# Designing a minibinder for translation initiation factor IF-1

The target was bacterial translation initiation factor IF-1.

Target sequence: MAYKPKSKPYKSNKKKSNKAPESNISKTPQTEPTASDQPEGFSVNKKGFIELEGQVLELLPNATFKVELENGHEILAHLSGRMRMHKIRLLPFDKVKIEMSPYDTTKGRITYRY

Starting binder: SARMLMRRARELLRELVEARGYDPEVKSHIAIVEIMEKRVTPKNREEIEFVLEPIIEHLERMLEEAQ

Predicted starting complex, target first:
């Protein structure tokens, strides 16, 4: 009884749009353009997916990669459709951003190479 | 609150470990909840709550299947 149906009380989170903070982003002279107020290594995108940072440990068959998360946990991840379309190739030790469903945390989708 | 949801998730994971052991799926959820606990801030609290709810729902189903 403590909790009402949570059928979308959440959408207010969009007010924290990344667009404004991105003004100091990509190509600033700083060594870490993302070193602002946001914690690195974890966020949630607007689809409700978890976004994590990791490092490629191993290349596996079928365009799959073993990726290590910040706490040493290893997951299997595959390239996003966009990265495949741009023919991105990953190597061991590349740092990547991973998108992960909260419903299945055993695998992820690589959406960006840093 | 994120604190209440984190406690619930830890409780479910403890029960899952007792029922299934540290299988890969259970270990994966433990690792992700651990990262979320380390990363929670006042700025991201609502985002974390948003993803904890489906995680908890999934953990509850996993526990159901194990019983």
């Amino acid at each position: 009884m403590a909790y009402k149906p949570k059928s979308k009380p959440y959408k207010s989170n969009k007010k924290k749009s990344n667009k404004a903070p991105e003004s100091n982003i990509s190509k600033t002279p700083q060594t870490e353009p993302t070193a602002s107020d946001q914690p690195e290594g974890f966020s949630v995108n607007k689809k409700g997916f978890i976004e994590l940072e990791g490092q490629v440990l191993e290349l596996l068959p079928n365009a799959t990669f073993k990726v290590e998360l910040e706490n040493g946990h290893e997951i299997l991840a595959h390239l996003s459709g966009r990265m495949r379309m741009h023919k991105i190739r990953l190597l061991p030790f590349d740092k990547v951003k991973i998108e992960m469903s909260p419903y299945d945390t055993t695998k992820g989708r690589i959406t960006y190479r840093y | 609150s994120a604190r209440m949801l984190m406690r619930r998730a830890r409780e479910l994971l403890r029960e899952l470990v007792e029922a299934r052991g540290y299988d890969p799926e259970v270990k994966s959820h433990i690792a992700i909840v651990e990262i979320m606990e380390k990363r929670v801030t006042p700025k991201n609290r609502e985002e974390i709550e948003f993803v904890l709810e489906p995680i908890i729902e999934h953990l509850e189903r996993m526990l159901e299947e194990a019983q």

All structures and binding changes described here were computed, not measured.

## Contacts from helices 2 and 3

Step 1 changed the binder's E to D at position 53 and E to K at position 57, both in helix 3. E53 had no lasting contact, while E57 hydrogen-bonded to target Y103. With these edits applied, binding was predicted to stay about the same. Neither new residue engaged the target, suggesting that the hydrogen bond was dispensable. The starting design remained the parent sequence, the best so far and the basis for further edits.

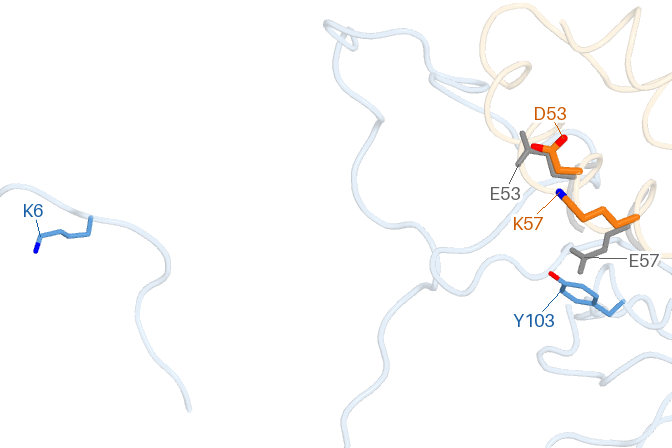
E to K at position 57 and E to D at position 53, with old side chains gray, new ones orange, and target K6 and Y103 blue. Each close-up shows one of several predicted models, with close polar atoms joined by dashes; the text counts only contacts that most of the models share.

Step 2 changed R to Y at position 39 in helix 2 and E to M at position 47 in helix 3. R39 had touched target E40 and F42 and formed a salt bridge with E70; E47 had rested on target V44. In summary, the pair was a predicted setback and was discarded. M47 still met V44, and Y39 lay along target E40 to F42 and hydrogen-bonded to E70. However, the binder shifted, and its S28 and E34 lost hydrogen bonds, which may have contributed.

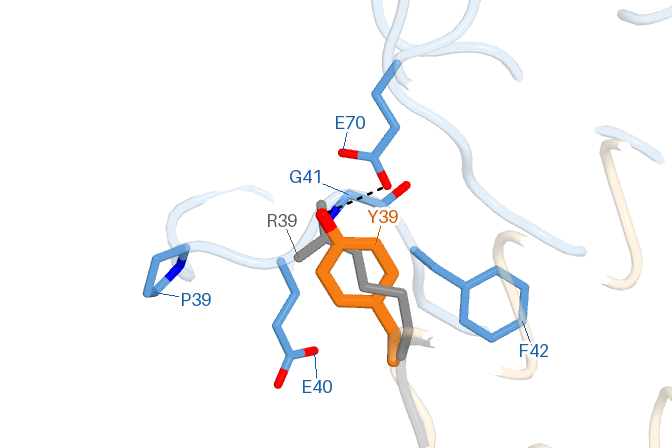
R to Y at position 39, with target E40, G41, F42 and E70.

Step 3 changed F to I at position 50, where the helix 3 ring had leaned on target G48. Computed binding was essentially unaltered, and the parent sequence stood. I50 made no steady contact, so the ring had probably contributed little.

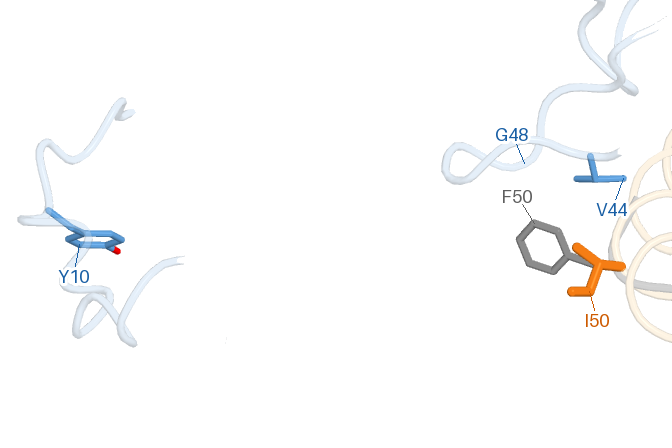
F to I at position 50, with target Y10, V44 and G48.

Step 4 changed S to Y at position 28, whose hydroxyl had hydrogen-bonded to target T105 and T106. With tyrosine in place, binding was expected to weaken, and serine stayed. Y28 reached further, to target I75, M100, S101 and K107, but the binder moved and its I32 and I35 lost some packing. The bulky ring apparently displaced helix 2.

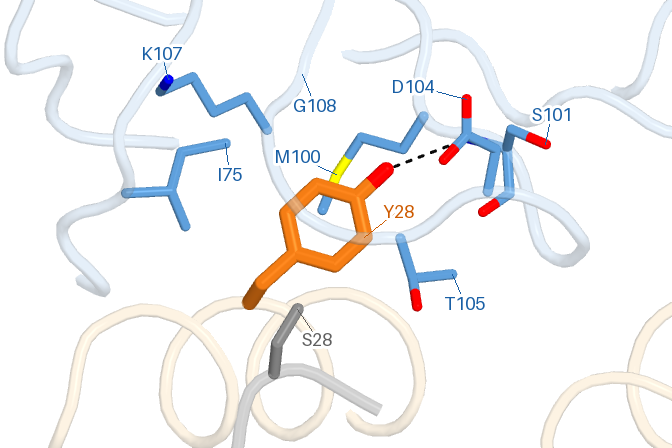
S to Y at position 28, with target I75, M100, S101, T105 and K107.

Step 5 changed K to R at position 38 and F to R at position 50. K38 had no regular partner, and F50 had touched target G48. The predicted result was an improvement, and both edits entered the parent sequence. Neither arginine contacted the target consistently, so the contacts did not explain the gain.

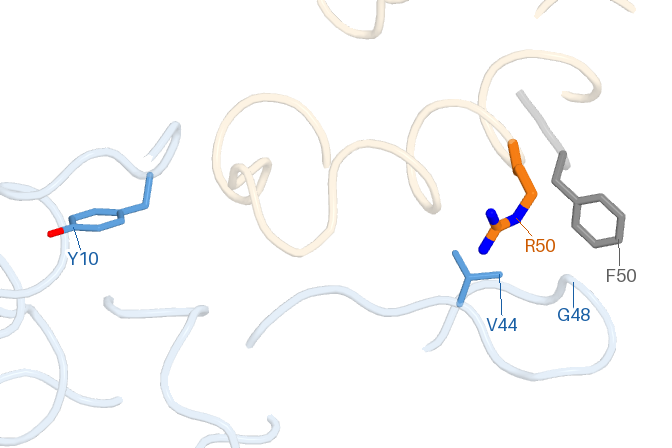
F to R at position 50, with target Y10, V44 and G48.

Step 6 changed I to V at position 35 and E to L at position 47. I35 had nestled against target L69, E70 and N71, and E47 against target V44. Computed binding was far weaker, and the pair was dropped. No reliable bound arrangement emerged. Valine, one carbon smaller, may have left a packing gap, although either edit could have been responsible.

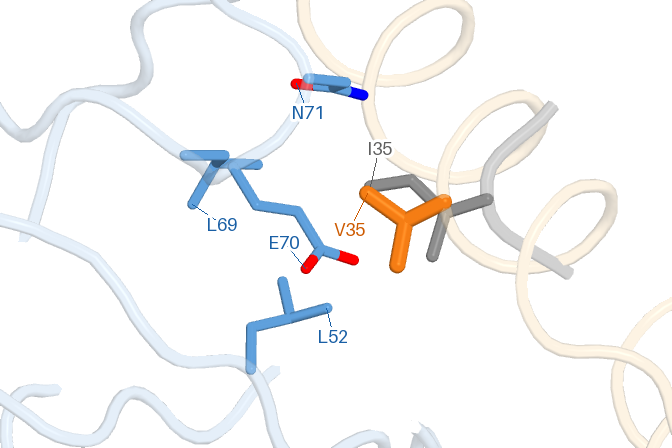
I to V at position 35, with target L52, L69, E70 and N71.

Step 7 changed R to Y at position 39 alone. In this parent sequence, R39 had touched target G41 and F42 and paired with E70. Under this edit, binding was predicted to weaken, so arginine remained. Y39 spread across target Q38 to F42 and hydrogen-bonded to that stretch's backbone and to E70, while binder E34 switched from target N71 to H73. Here, broader contact perhaps failed to repay the lost salt bridge.

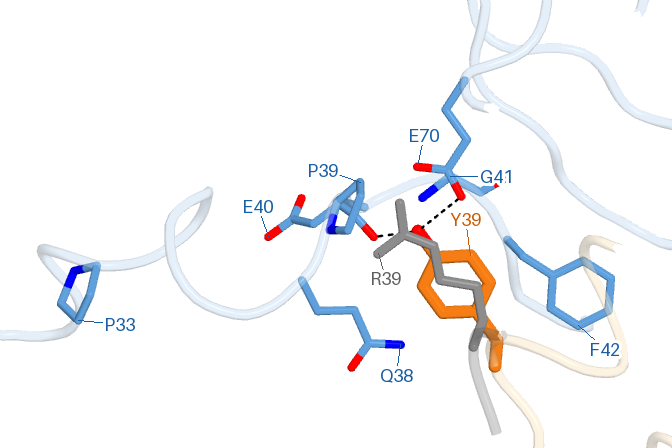
R to Y at position 39, with target Q38 to F42 and E70.

## Around target N71, H73 and T105

Step 8 changed A to S at position 31 and P to K at position 54. A31 had sat against target H73, its backbone hydrogen-bonded to N71; P54 had touched target P102 and Y103. Overall, the pair was a neutral change in the prediction and was not kept. Both replacements preserved those contacts, suggesting room for a small hydroxyl at position 31 and no strict need for proline at 54.

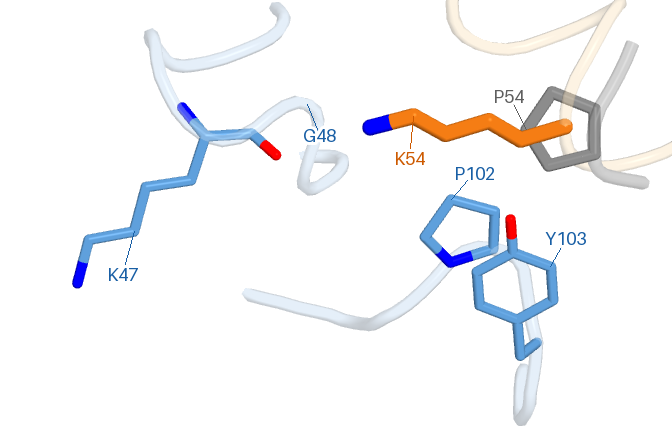
P to K at position 54, with target K47, G48, P102 and Y103.

Step 9 changed H to F at position 29 in helix 2. H29 had both rested on and hydrogen-bonded to target T105. Computed binding was tighter, and F29 joined the parent sequence. It kept the packing without the hydrogen bond, while binder V51 and H58 gained contacts with target P102 and Y103, respectively. Binder S28 lost its bond to the T105 backbone. A nonpolar ring may have suited the threonine's methyl group better.

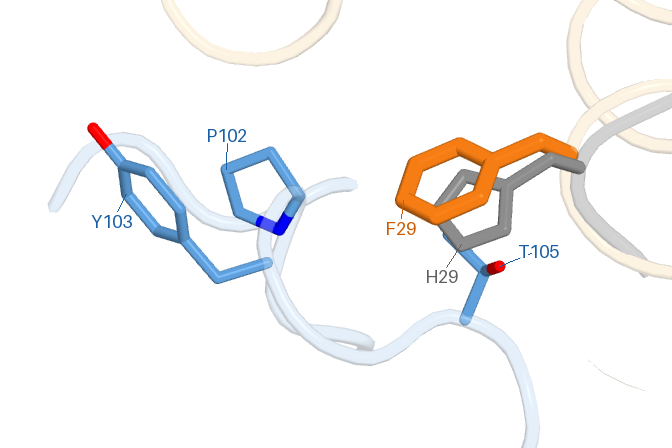
H to F at position 29, with target P102, Y103 and T105.

Step 10 changed A to E at position 31 and I to K at position 35. A31 had met target N71 and H73, and I35 target L69 through N71. With both applied, binding was expected to weaken greatly, and neither was retained. The binder could not be placed with confidence. Burying charged groups at closely packed sites was a plausible cause.

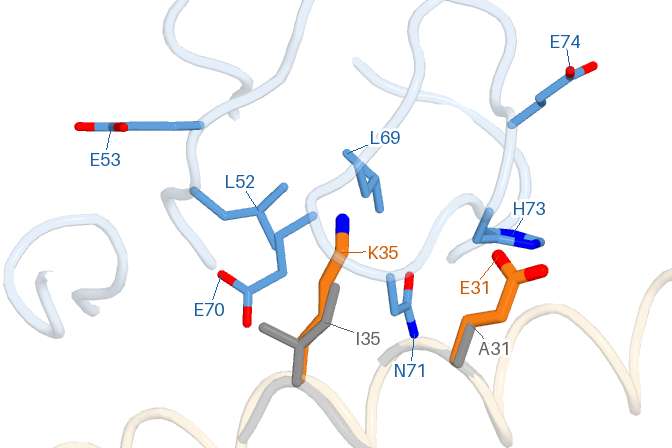
A to E at position 31 and I to K at position 35, overlaid on the parent sequence's pose, with target L69, E70, N71 and H73.

Step 11 changed A to T at position 31, the alanine beside target N71 and H73. The edit amounted to a large predicted setback and was rejected. No dependable complex was found. Since serine had been tolerated in step 8, threonine's extra methyl group probably crowded the site or strained the helix.

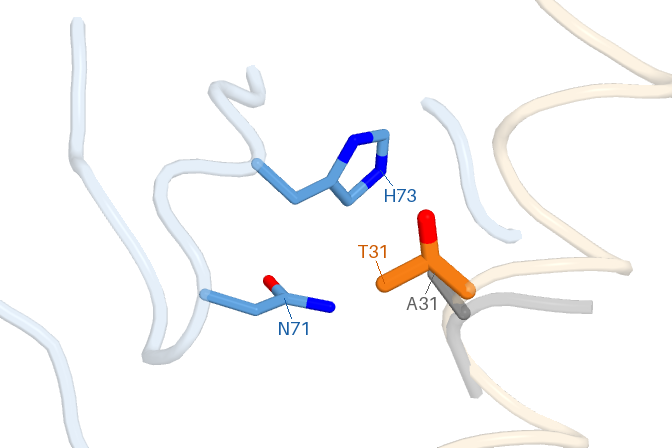
A to T at position 31, with target N71 and H73.

Step 12 changed S to Q at position 28 and K to Y at position 43. S28 had touched target T105 and T106, while K43, in a binder loop, had no steady partner. Computed binding was much weaker, leaving the parent sequence intact. The new contacts were uncertain. Crowding at position 28 would agree with step 4, but the loop edit could not be cleared.

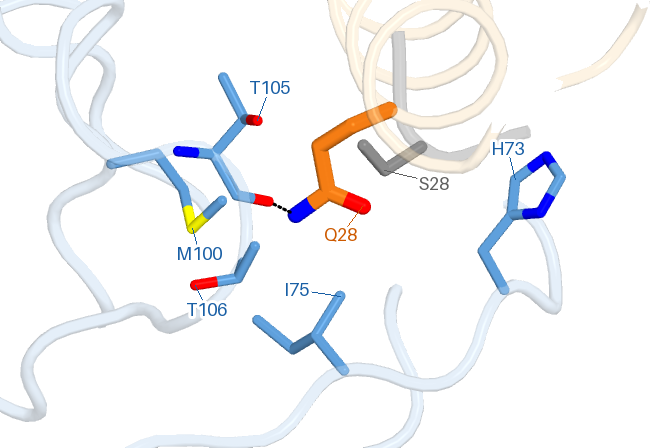
S to Q at position 28, with target H73, M100, T105 and T106.

## Around target F42, V44 and Y103

Step 13 changed E to Y at position 47, which had lain against target V44. With this edit, binding was predicted to weaken sharply, and glutamate stayed. Y47 hydrogen-bonded to the backbone of target F49 and E51, the binder shifted, and its M36, R39 and I48 all left target F42. Losing that cluster likely outweighed the new bonds.

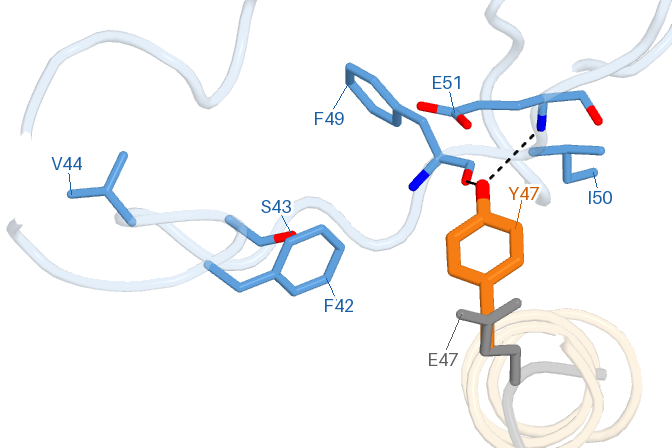
E to Y at position 47, with target F42, V44, F49 and E51.

Step 14 changed I to V at position 55 and H to F at position 58. These helix 3 residues had touched target P102 and Y103, respectively. Taken together, the edits were a severe predicted setback and were set aside. The binder's placement was unresolved. Thinner packing on P102 was one possible cause, though neither edit was tested alone.

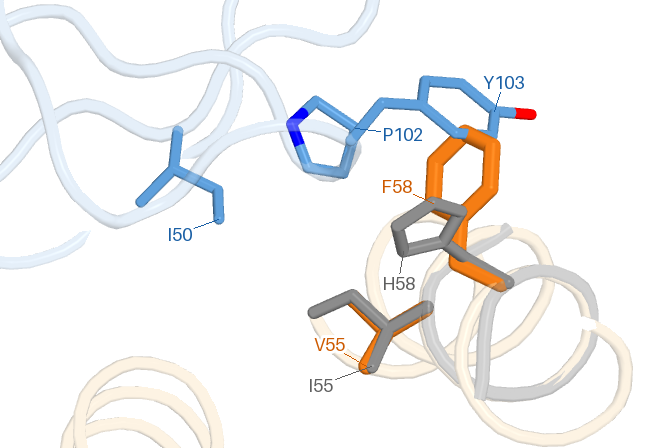
I to V at position 55 and H to F at position 58, overlaid on the parent sequence's pose, with target I50, P102 and Y103.

Step 15 changed S to L at position 28 and P to Y at position 54. S28 had engaged target T105 and T106, and P54 target P102 and Y103. Computed binding fell steeply, and the parent sequence was kept. No trustworthy pose resulted. Leucine added bulk and removed a hydroxyl, a likely liability, but Y54 may also have interfered.

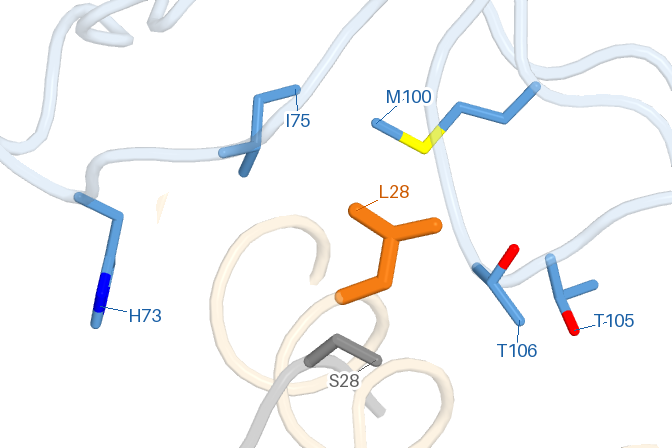
S to L at position 28, with target I75, M100, T105 and T106.

Step 16 changed R to Y at position 39 and H to T at position 58. Binder R39 had contacted target P39, F42 and E70, and H58 had rested on target Y103. With both applied, binding was predicted to strengthen, and this became the parent sequence. Y39 covered target P39, G41, F42 and E70, hydrogen-bonding to the last, while T58 only grazed target P102 and Y103. Because Y39 had fared worse in steps 2 and 7, the gain could have come from T58, or from tyrosine behaving differently alongside T58 or F29.

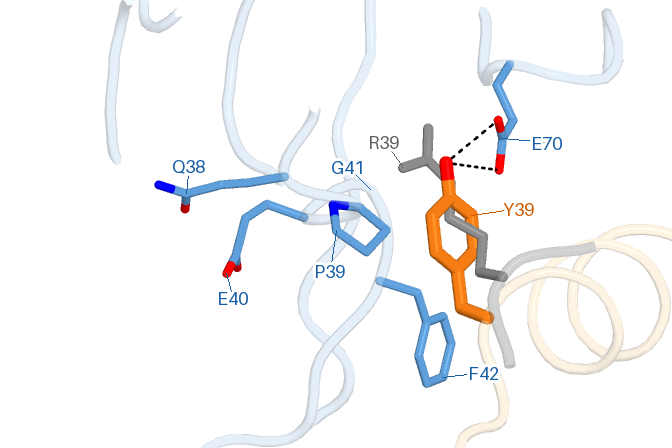
R to Y at position 39, with target P39, G41, F42 and E70.

Step 17 changed E to A at position 65, a helix 3 site without stable target contact. In sum, the change was predicted to be neutral and was not adopted. A65 found no partner either, probably lying too far from the target to matter.

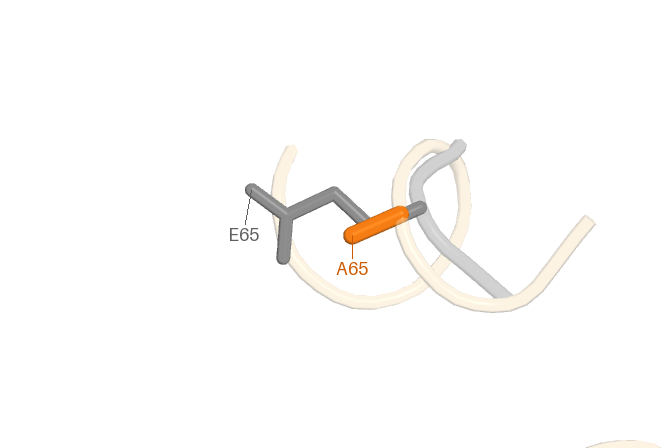
E to A at position 65, with no target residue near enough to draw.

## The whole interface

The best design came from step 16 and was predicted to bind far better than the start, with a confidently modelled interface. It carried F29, R38, Y39, R50 and T58, and its R38 now formed a salt bridge with target E70.

Final binder: SARMLMRRARELLRELVEARGYDPEVKSFIAIVEIMERYVTPKNREEIERVLEPIIETLERMLEEAQ

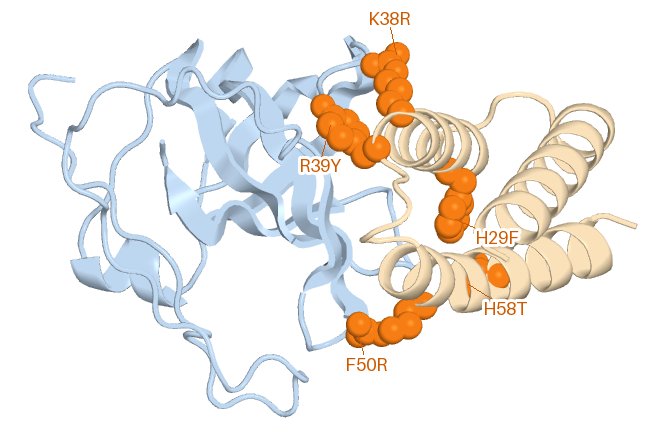
The final complex, with the target pale blue, the binder pale orange and side chains that differ from the start as orange spheres.

The predictions favored a largely nonpolar face across two helices. In helix 2, F29 and I32 covered target T105, with I32 also reaching M100, while I35 lay against target L69 to N71. Binder I35, M36, Y39 and I48 gathered around target F42. In helix 3, V51 met target V44 and I50, and P54 and I55 met target P102. Polar links joined binder S28 to target T105, E34 to target N71, and R38 and Y39 to target E70.

The predictions also favored small side chains at two sites: serine at position 28 and alanine, or possibly serine, at 31. They argued against bulk at either site and against tyrosine at 47. Less certainly, since the edits came in pairs, they disfavored shortening I35 or I55 or placing a charge at 35. Positions 50, 53, 57 and 65 tolerated change, whereas Y39 was favored only in a design that also held F29 and T58. Extra contacts from one large side chain were not favored when they shifted the rest of the binder.